User: What chemical problem does this site pose? The target is a thiol-disulfide isomerase/thioredoxin from Mesorhizobium sp. J18.

Target sequence: MIQTGDPKESIETIDRLLPGDRAPGLKLARVFNRETPVEQVKFDRLSAVILWNAGCVGCLPAVSEVAELGAAHDMPCYGVAVMVRDVDRTAAAAMEGNSKAILALEARPADVTGLSRGWVTRHWLEASGQQGVPAAFLVDGRSVVVWMGDPTEIRDVLPAVLNGRWDVEEARRR

Starting minibinder, 66 residues: RRRRRFSFRFFFDEDDPDFEEIVFFFLEQQMKEGRSPDEVFRNVLRDFSGTSRRTLRRLWLKFLAR

Predicted structure:
């Protein structure tokens, strides 16, 4: 950690997120492509969470591929935009496709600077040690994160997750 | 050892306000992993290869001045 002379960062610690841990809240400010007022998601079945940004060329295609895979397995796909400063552009990008994913914006703390990181950026992206987008998570129906990584890998791990053979403890230890 | 390869799918307009935050997030994570400043800058050049060196250097200097 670079010490920049900002003691507030050293006071607010964010617990590490590993496979096997209970998912943090998925707090959303806005859902772009649905009428549902979903401000926080309940994970009552296997779900995919993919973090994206409109400036990342490969992000929304990856979200759409996971959503198509999810549709075949009754697995909702939440595409959550993170690190967003231009909400209108993000909304436009979310609305351009025919994605089966729920496309949404992470909640941000209300502060006067406007520079504080959003909830999902902090508690999902930063907490998991992932360094950018796209970043993916599989969350089971008891709100446990069972896998995290690159969304292109979901096709490879999903069969084991669906059939109960996925080794969460091994995933955690890696 | 937890180590994640960063995707080379980052192609942004250099003046995109979201881009700066994404680069700063990347730089912060690299520093948190204990990498030297020289290593961090080499990594940002590698992982944001679609962005000009001039832009990445400007963002790097701005990051260091924070």
């Amino acid at each position: 950690m670079i010490q920049t002379g900002d003691p507030k960062e050293s006071i607010e610690t964010i617990d590490r997120l590993l496979p096997g841990d209970r998912a943090p809240g998925l707090k959303l400010a806005r859902v772009f492509n649905r009428e549902t007022p979903v401000e926080q998601v309940k994970f009552d079945r296997l779900s995919a969470v993919i973090l994206w940004n409109a400036g990342c060329v490969g992000c929304l295609p990856a979200v759409s591929e996971v959503a198509e895979l999810g549709a075949a397995h009754d697995m909702p796909c939440y595409g959550v935009a993170v690190m967003v400063r231009d909400v209108d552009r993000t909304a436009a990008a979310a609305m351009e496709g025919n994605s089966k994913a729920i496309l949404a914006l992470e909640a941000r703390p209300a502060d006067v600077t406007g520079l504080s990181r959003g909830w999902v950026t902090r508690h999902w992206l930063e907490a998991s040690g992932q360094q950018g987008v796209p970043a993916a998570f599989l969350v089971d129906g008891r709100s446990v994160v069972v896998w995290m990584g690159d969304p292109t890998e979901i096709r490879d791990v999903l069969p084991a997750v669906l059939n109960g053979r996925w080794d969460v403890e091994e995933a955690r230890r890696r | 050892r937890r180590r994640r390869r960063f995707s080379f799918r980052f192609f942004f307009d250099e003046d995109d306000p979201d881009f700066e935050e994404i680069v700063f997030f990347f730089l912060e994570q690299q520093m948190k992993e204990g990498r030297s400043p020289d290593e961090v800058f080499r990594n940002v050049l590698r992982d944001f290869s679609g962005t000009s060196r001039r832009t990445l250097r400007r963002l790097w200097l701005k990051f260091l001045a924070r």

Expert: The site is built largely from loops, with hydrophobic side chains lying among polar and charged ones. A binder has to cover the greasy parts without burying polar groups that lack a partner. All structures and outcomes here are computed, not measured. Each mutation is in the binder, and each mutant is compared with the current lead, initially the starting design.

User: Evaluate the effect of Phe25Val, in the binder's second helix, on affinity.

Expert: Predicted affinity decreases. The phenylalanine ring lies against the target's Met83, Arg117, Thr121, Leu125, Glu126 and Gln131. Valine reaches only Met83, and the binder shifts. It seems too small to span this patch.

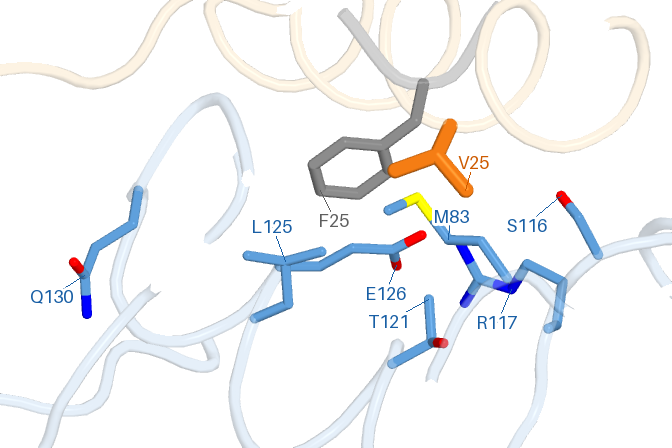
Phe25Val near the target's Met83, Arg117 and Leu125, with the old side chain gray, the new one orange and target residues blue. Each close-up shows one of several predicted models, with close polar atoms joined by dashes; the discussion ignores those that don't recur across predictions.

User: Imagine the current lead with only Phe25Ile. How would its affinity compare?

Expert: Much lower, by prediction, and no reliable binding arrangement emerges. Isoleucine is hydrophobic, but like valine it branches close to the backbone and has no flat face. Shape probably matters here as well as greasiness.

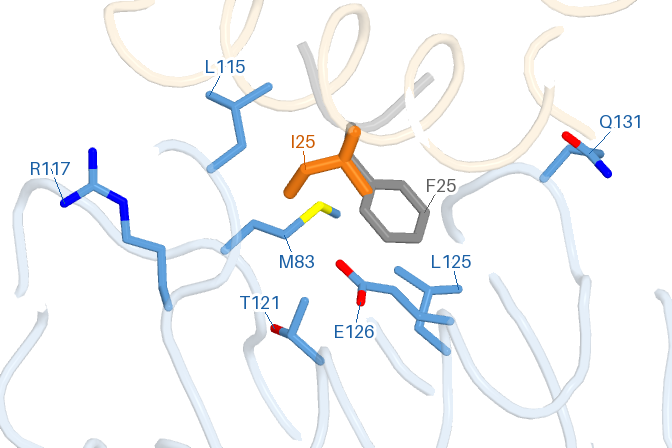
Phe25Ile with the target's Met83, Thr121, Leu125 and Gln131.

User: What's Ile22Val, in the same helix, likely to do to binding?

Expert: Likely nothing. Isoleucine touches the target's Asn53 and Met83, while the shorter valine keeps only Met83. That light touch on Asn53 appears dispensable.

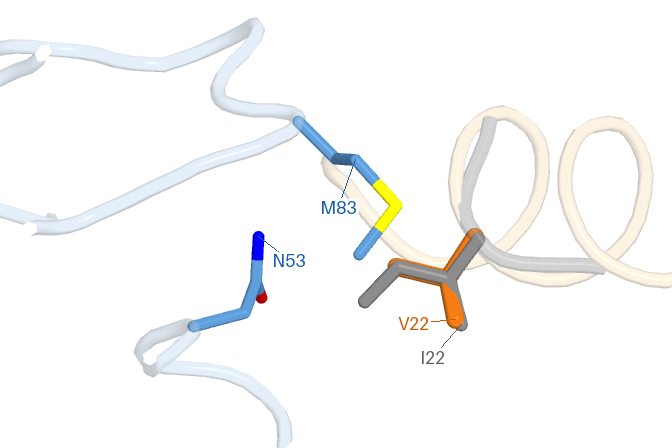
Ile22Val beside the target's Asn53 and Met83.

User: Would a mutant with Arg4Gln, Glu20Asn and Phe25Leu be preferred over the current lead?

Expert: No, the lead is predicted to bind far better, and the mutant cannot be placed with confidence. In the lead, Arg4 only grazes the target's Asp150 and Glu20 has no stable partner. Losing the Phe25 ring is the likeliest cause, though the mutations are not separated.

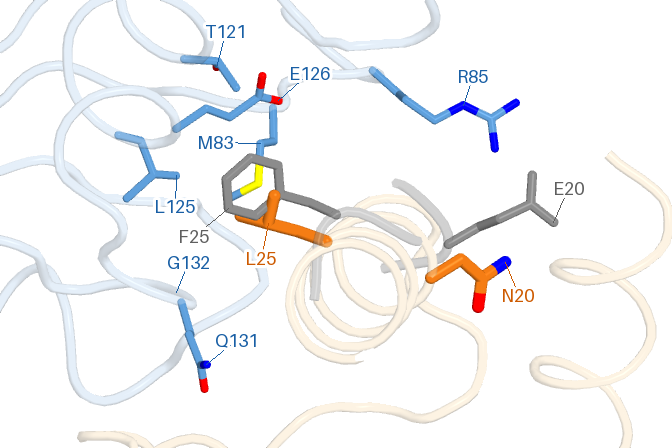
Phe25Leu and Glu20Asn with the target's Met83, Arg85, Leu125 and Gln131.

User: Does Phe6Asn, in the first helix, strengthen or weaken the complex?

Expert: It does neither in the model. Phe6 brushes the target's Gln131, Gly132 and Val133, and asparagine makes no lasting contact. The binder shifts, gaining backbone hydrogen bonds to the target's Gly55 and Val57 but losing contacts with its Met83 and Arg108. These changes may cancel.

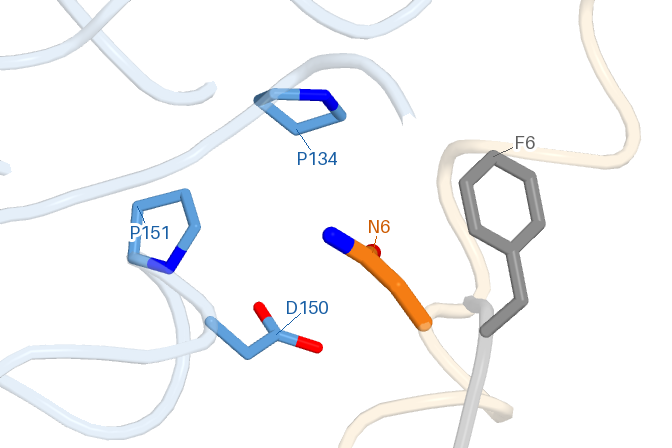
Phe6Asn near the target's Pro134, Asp150 and Pro151, with the old binder overlaid on the new pose.

User: Up, down, or flat: binding after Ile22Gln?

Expert: Down, as predicted. Glutamine hydrogen-bonds to the target's Asn53 but leaves Met83, and in the shifted complex the binder's Glu21 loses its salt bridge to the target's Arg108. The new bond apparently cannot repay those losses.

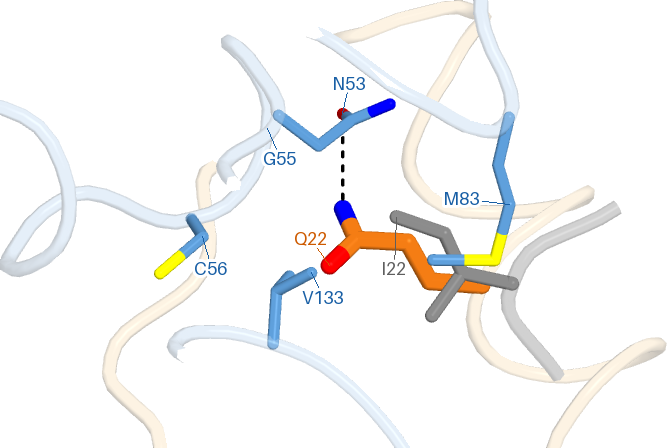
Ile22Gln among the target's Asn53, Met83 and Val133.

User: Evaluate the effect of Phe19Leu, in the second helix.

Expert: Predicted affinity increases, and this mutant becomes the current lead. Neither side chain has a steady contact with the target, so the contacts don't explain the gain.

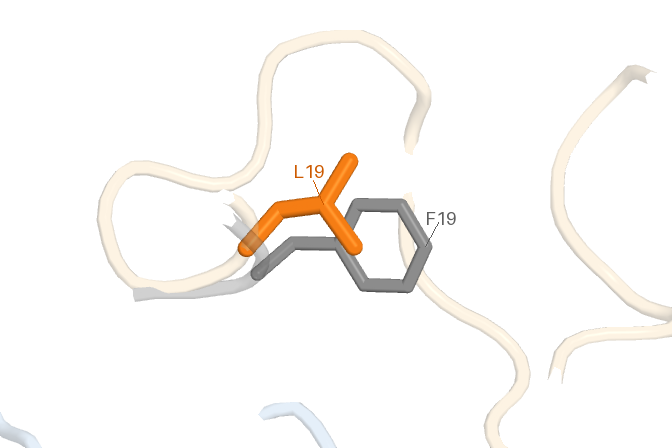
Phe19Leu, with no target residue near enough to draw.

User: Imagine the current lead with Arg2Trp, Phe11Gly and Ile22His. How would it compare?

Expert: Its predicted affinity is higher, so all three carry forward. Histidine keeps isoleucine's packing on the target's Asn53 and Met83, reaches Val133, and hydrogen-bonds to Asn53 and the backbone of Val82 and Met83. Its polar ring can pack and bond at once. Position 2 has no steady contact before or after, and Gly11 gives up most of phenylalanine's contact with the target's Val57. Histidine is a plausible contributor, but this mutant cannot assign the credit.

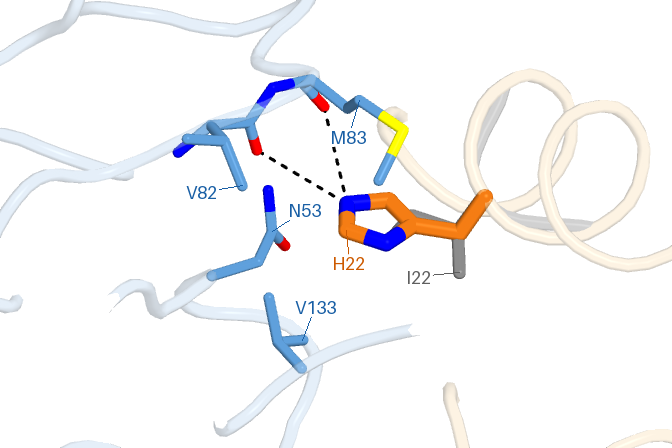
Ile22His with the target's Asn53, Val82, Met83 and Val133.

User: What are Asp18Tyr, His22Leu and Lys32His together likely to do?

Expert: Likely diminish binding sharply, leaving no dependable model of the complex. In the lead, Asp18 hydrogen-bonds to the target's Asn53 and the backbone of Arg85 and Asp86, and pairs with Arg89. Bulky, neutral tyrosine is unlikely to reproduce that. The His22 hydrogen bonds and the Lys32 salt bridge to the target's Glu126 are also at stake, so the cause may be shared.

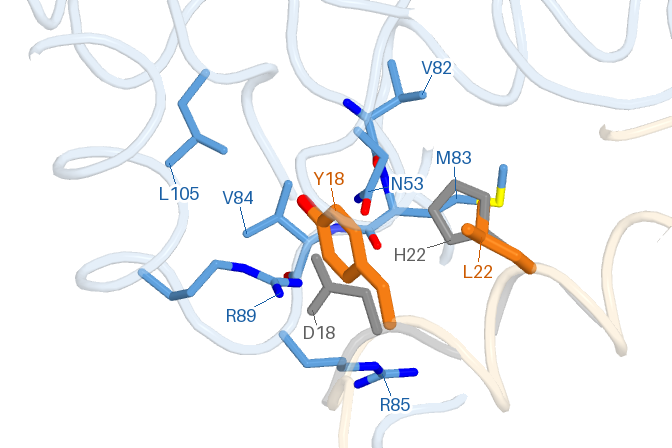
Asp18Tyr and His22Leu overlaid on the earlier pose, near the target's Asn53, Met83, Arg85 and Arg89.

User: Would His22Leu alone be preferred over the current lead?

Expert: No, the lead is predicted to bind better. Leucine still rests on the target's Asn53 and Met83, but loses the hydrogen bonds and the Val133 contact. This isolates an advantage of histidine over leucine, probably from those interactions. The drop is smaller than before, suggesting that Asp18Tyr, Lys32His or both also do harm.

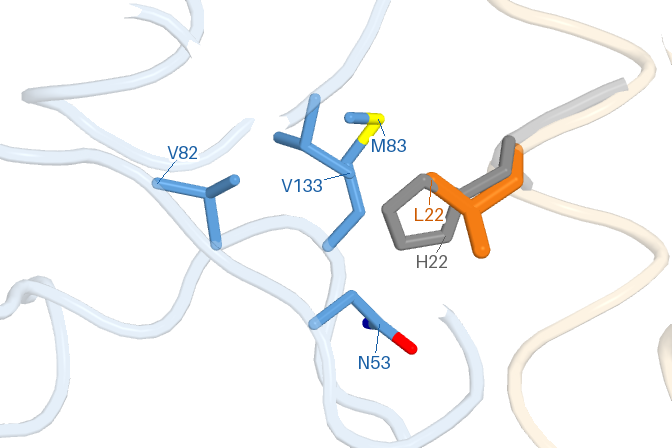
His22Leu with the target's Asn53, Val82, Met83 and Val133.

User: Does Asp16Ser, in the binder's loop, strengthen or weaken the complex?

Expert: It strengthens the modelled complex, giving a new lead. Aspartate's salt bridge to the target's Arg89 disappears, as does that of Asp18, and serine only skims the target's Asn53 and Gly55. The binder resettles, with Gly11 and Asp13 forming backbone hydrogen bonds to the target's Val57 and Gly55. A small residue may let the loop sit better, although similar bonds bring no net gain with Phe6Asn.

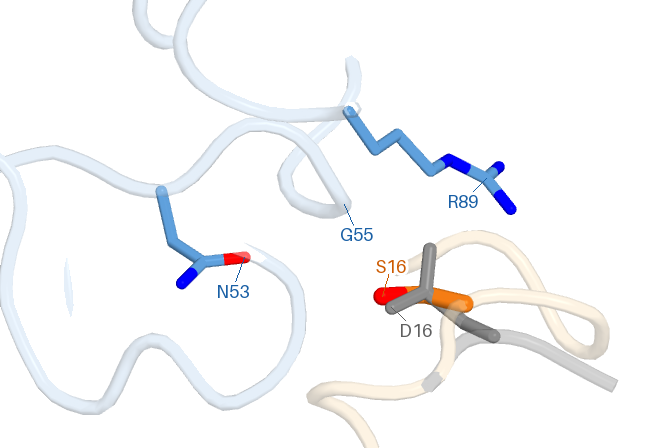
Asp16Ser near the target's Asn53, Gly55 and Arg89.

User: Up, down, or flat: binding after Asp15Asn, next door?

Expert: Flat, in the prediction. Both side chains only graze the target's Arg89, so this charge seems to contribute little.

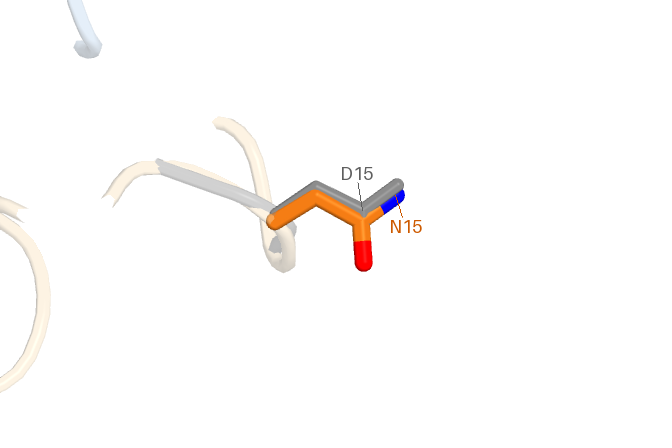
Asp15Asn, with no target residue close enough to show.

User: Evaluate the effect of Asp13Leu, Phe25His and Gln29Ser together.

Expert: Predicted affinity decreases. Leu13 keeps the backbone bond to the target's Gly55 and adds contact with Val57, while Ser29 still touches the target's Gln131. His25 gains a hydrogen bond to the target's Gln130 backbone but loses Arg117 and Thr121, and the binder's Lys32 parts from the target's Glu126. The smaller, more polar ring may cover the patch less well, though its effect is not isolated.

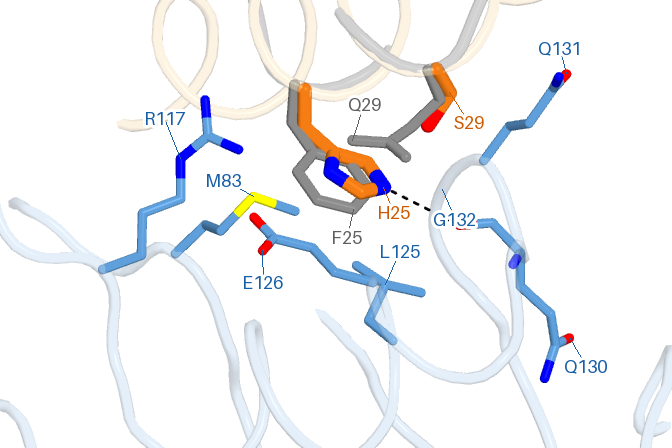
Phe25His and Gln29Ser with the target's Met83, Arg117, Gln130 and Gln131.

User: Imagine the current lead with only Phe12Ile, in the loop. How would its affinity compare?

Expert: Far lower, by prediction. Phe12 lies against the target's Asn53, Gly55 and Cys56, whereas isoleucine hardly reaches Gly55 and Val57. The binder moves, and its Asp18 loses the hydrogen bond to the target's Asn53. The flat ring probably helps seat the whole loop.

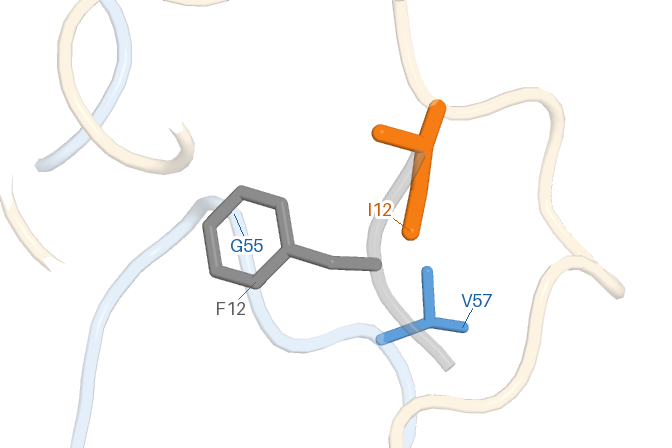
Phe12Ile near the target's Gly55 and Val57, with the old binder overlaid on the new pose.

User: What are Gly11Val, Asp15Glu and Glu21Val likely to do?

Expert: Likely nothing overall. Val11 keeps the backbone bond to the target's Val57 and adds packing there, while Glu15 remains marginal. Val21 stays on the target's Met83 and trades salt bridges with Arg108 and Arg117 for contact with Arg85. The binder also shifts, so gains may be masking losses.

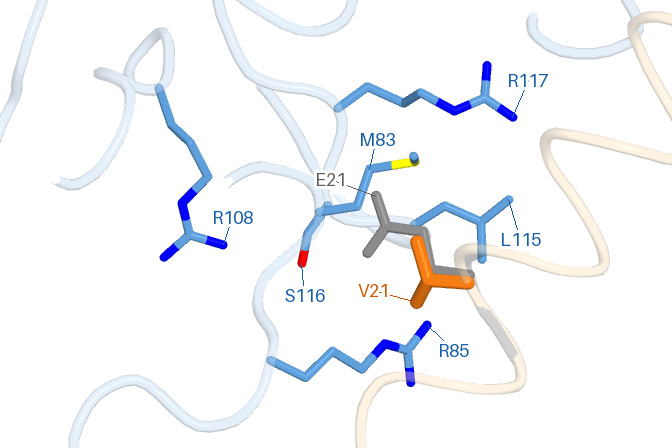
Glu21Val among the target's Met83, Arg85, Arg108 and Arg117.

User: Would Phe12Tyr be preferred over the current lead?

Expert: No, the lead is expected to bind better. Tyrosine keeps the target's Cys56 but loses Asn53 and Gly55, and new hydrogen bonds elsewhere do not compensate. Keeping a ring costs less than switching to isoleucine, but the added hydroxyl seems to fit poorly.

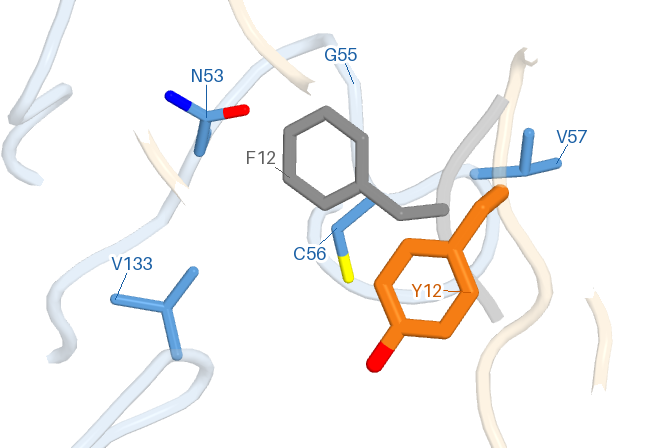
Phe12Tyr with the target's Asn53, Gly55, Cys56 and Val133.

User: Does Gln29His, in the second helix, strengthen or weaken the complex?

Expert: Neither, as modelled. Histidine keeps glutamine's contact with the target's Gln131 and adds hydrogen bonds to it and to the Gly129 backbone. Meanwhile the binder's Glu21 loses its salt bridge to the target's Arg117. The new bonds may merely offset that loss, or replace bonds to water.

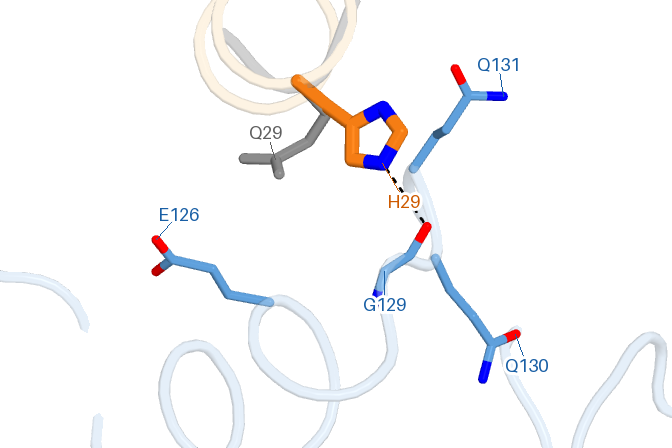
Gln29His near the target's Glu126, Gly129 and Gln131.

User: Up, down, or flat: binding after Phe10Leu, Phe25His and Gln30Leu?

Expert: Steeply down, in the prediction. Phe10 covers the target's Cys56, Gly58, Ala62 and Pro134, while leucine keeps only Gly58. Leu30 cannot make glutamine's hydrogen bond to the target's Gln131. His25 again loses the target's Arg117 and Thr121, and the Lys32 salt bridge goes too. Any of these could contribute.

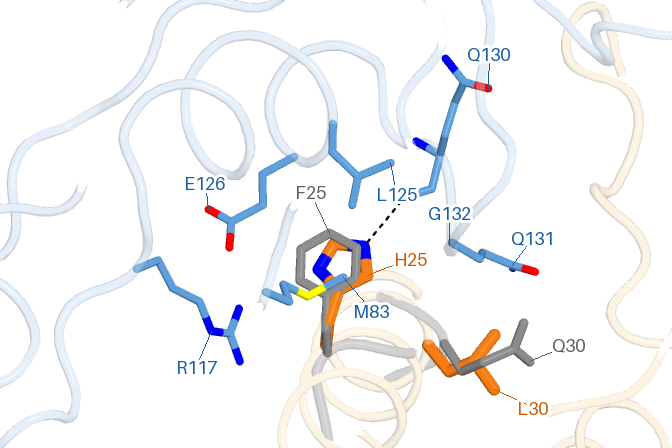
Phe25His and Gln30Leu with the target's Met83, Arg117, Glu126 and Gln131.

User: Which design comes out best?

Expert: The one carrying Arg2Trp, Phe11Gly, Asp16Ser, Phe19Leu and Ile22His. It is predicted to bind far better than the starting design, with a confidently modelled interface in which Trp2 now rests on the target's Met148 and Arg174.

Final sequence: RWRRRFSFRFGFDEDSPDLEEHVFFFLEQQMKEGRSPDEVFRNVLRDFSGTSRRTLRRLWLKFLAR

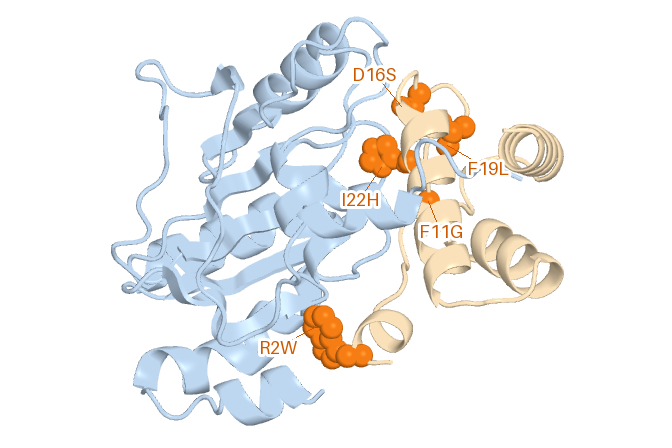
The whole final complex, with the target pale blue, the binder pale orange and side chains that differ from the start as orange spheres.

User: What does this target want from a binder?

Expert: The predictions favor phenylalanine at binder position 25, spanning the patch around the target's Met83 and Leu125, and at position 12, against the target's Asn53, Gly55 and Cys56. At position 22 they favor histidine, which keeps contact with the target's Met83 while hydrogen-bonding to nearby backbone and Asn53. In the loop, serine does better than aspartate at 16, and the binder's backbone pairs with the target's Gly55 and Val57. Leucine is favored at 19, for unclear reasons.

The binder's Phe10, Asp18, Gln30 and Lys32 look worth keeping, though they are only changed alongside other residues. Positions 6, 15 and 29 tolerate the single mutations tried.

The predictions argue against branched aliphatic side chains in place of the rings at 12 and 25, a ring hydroxyl at 12, and trading away packing for a lone hydrogen bond at 22.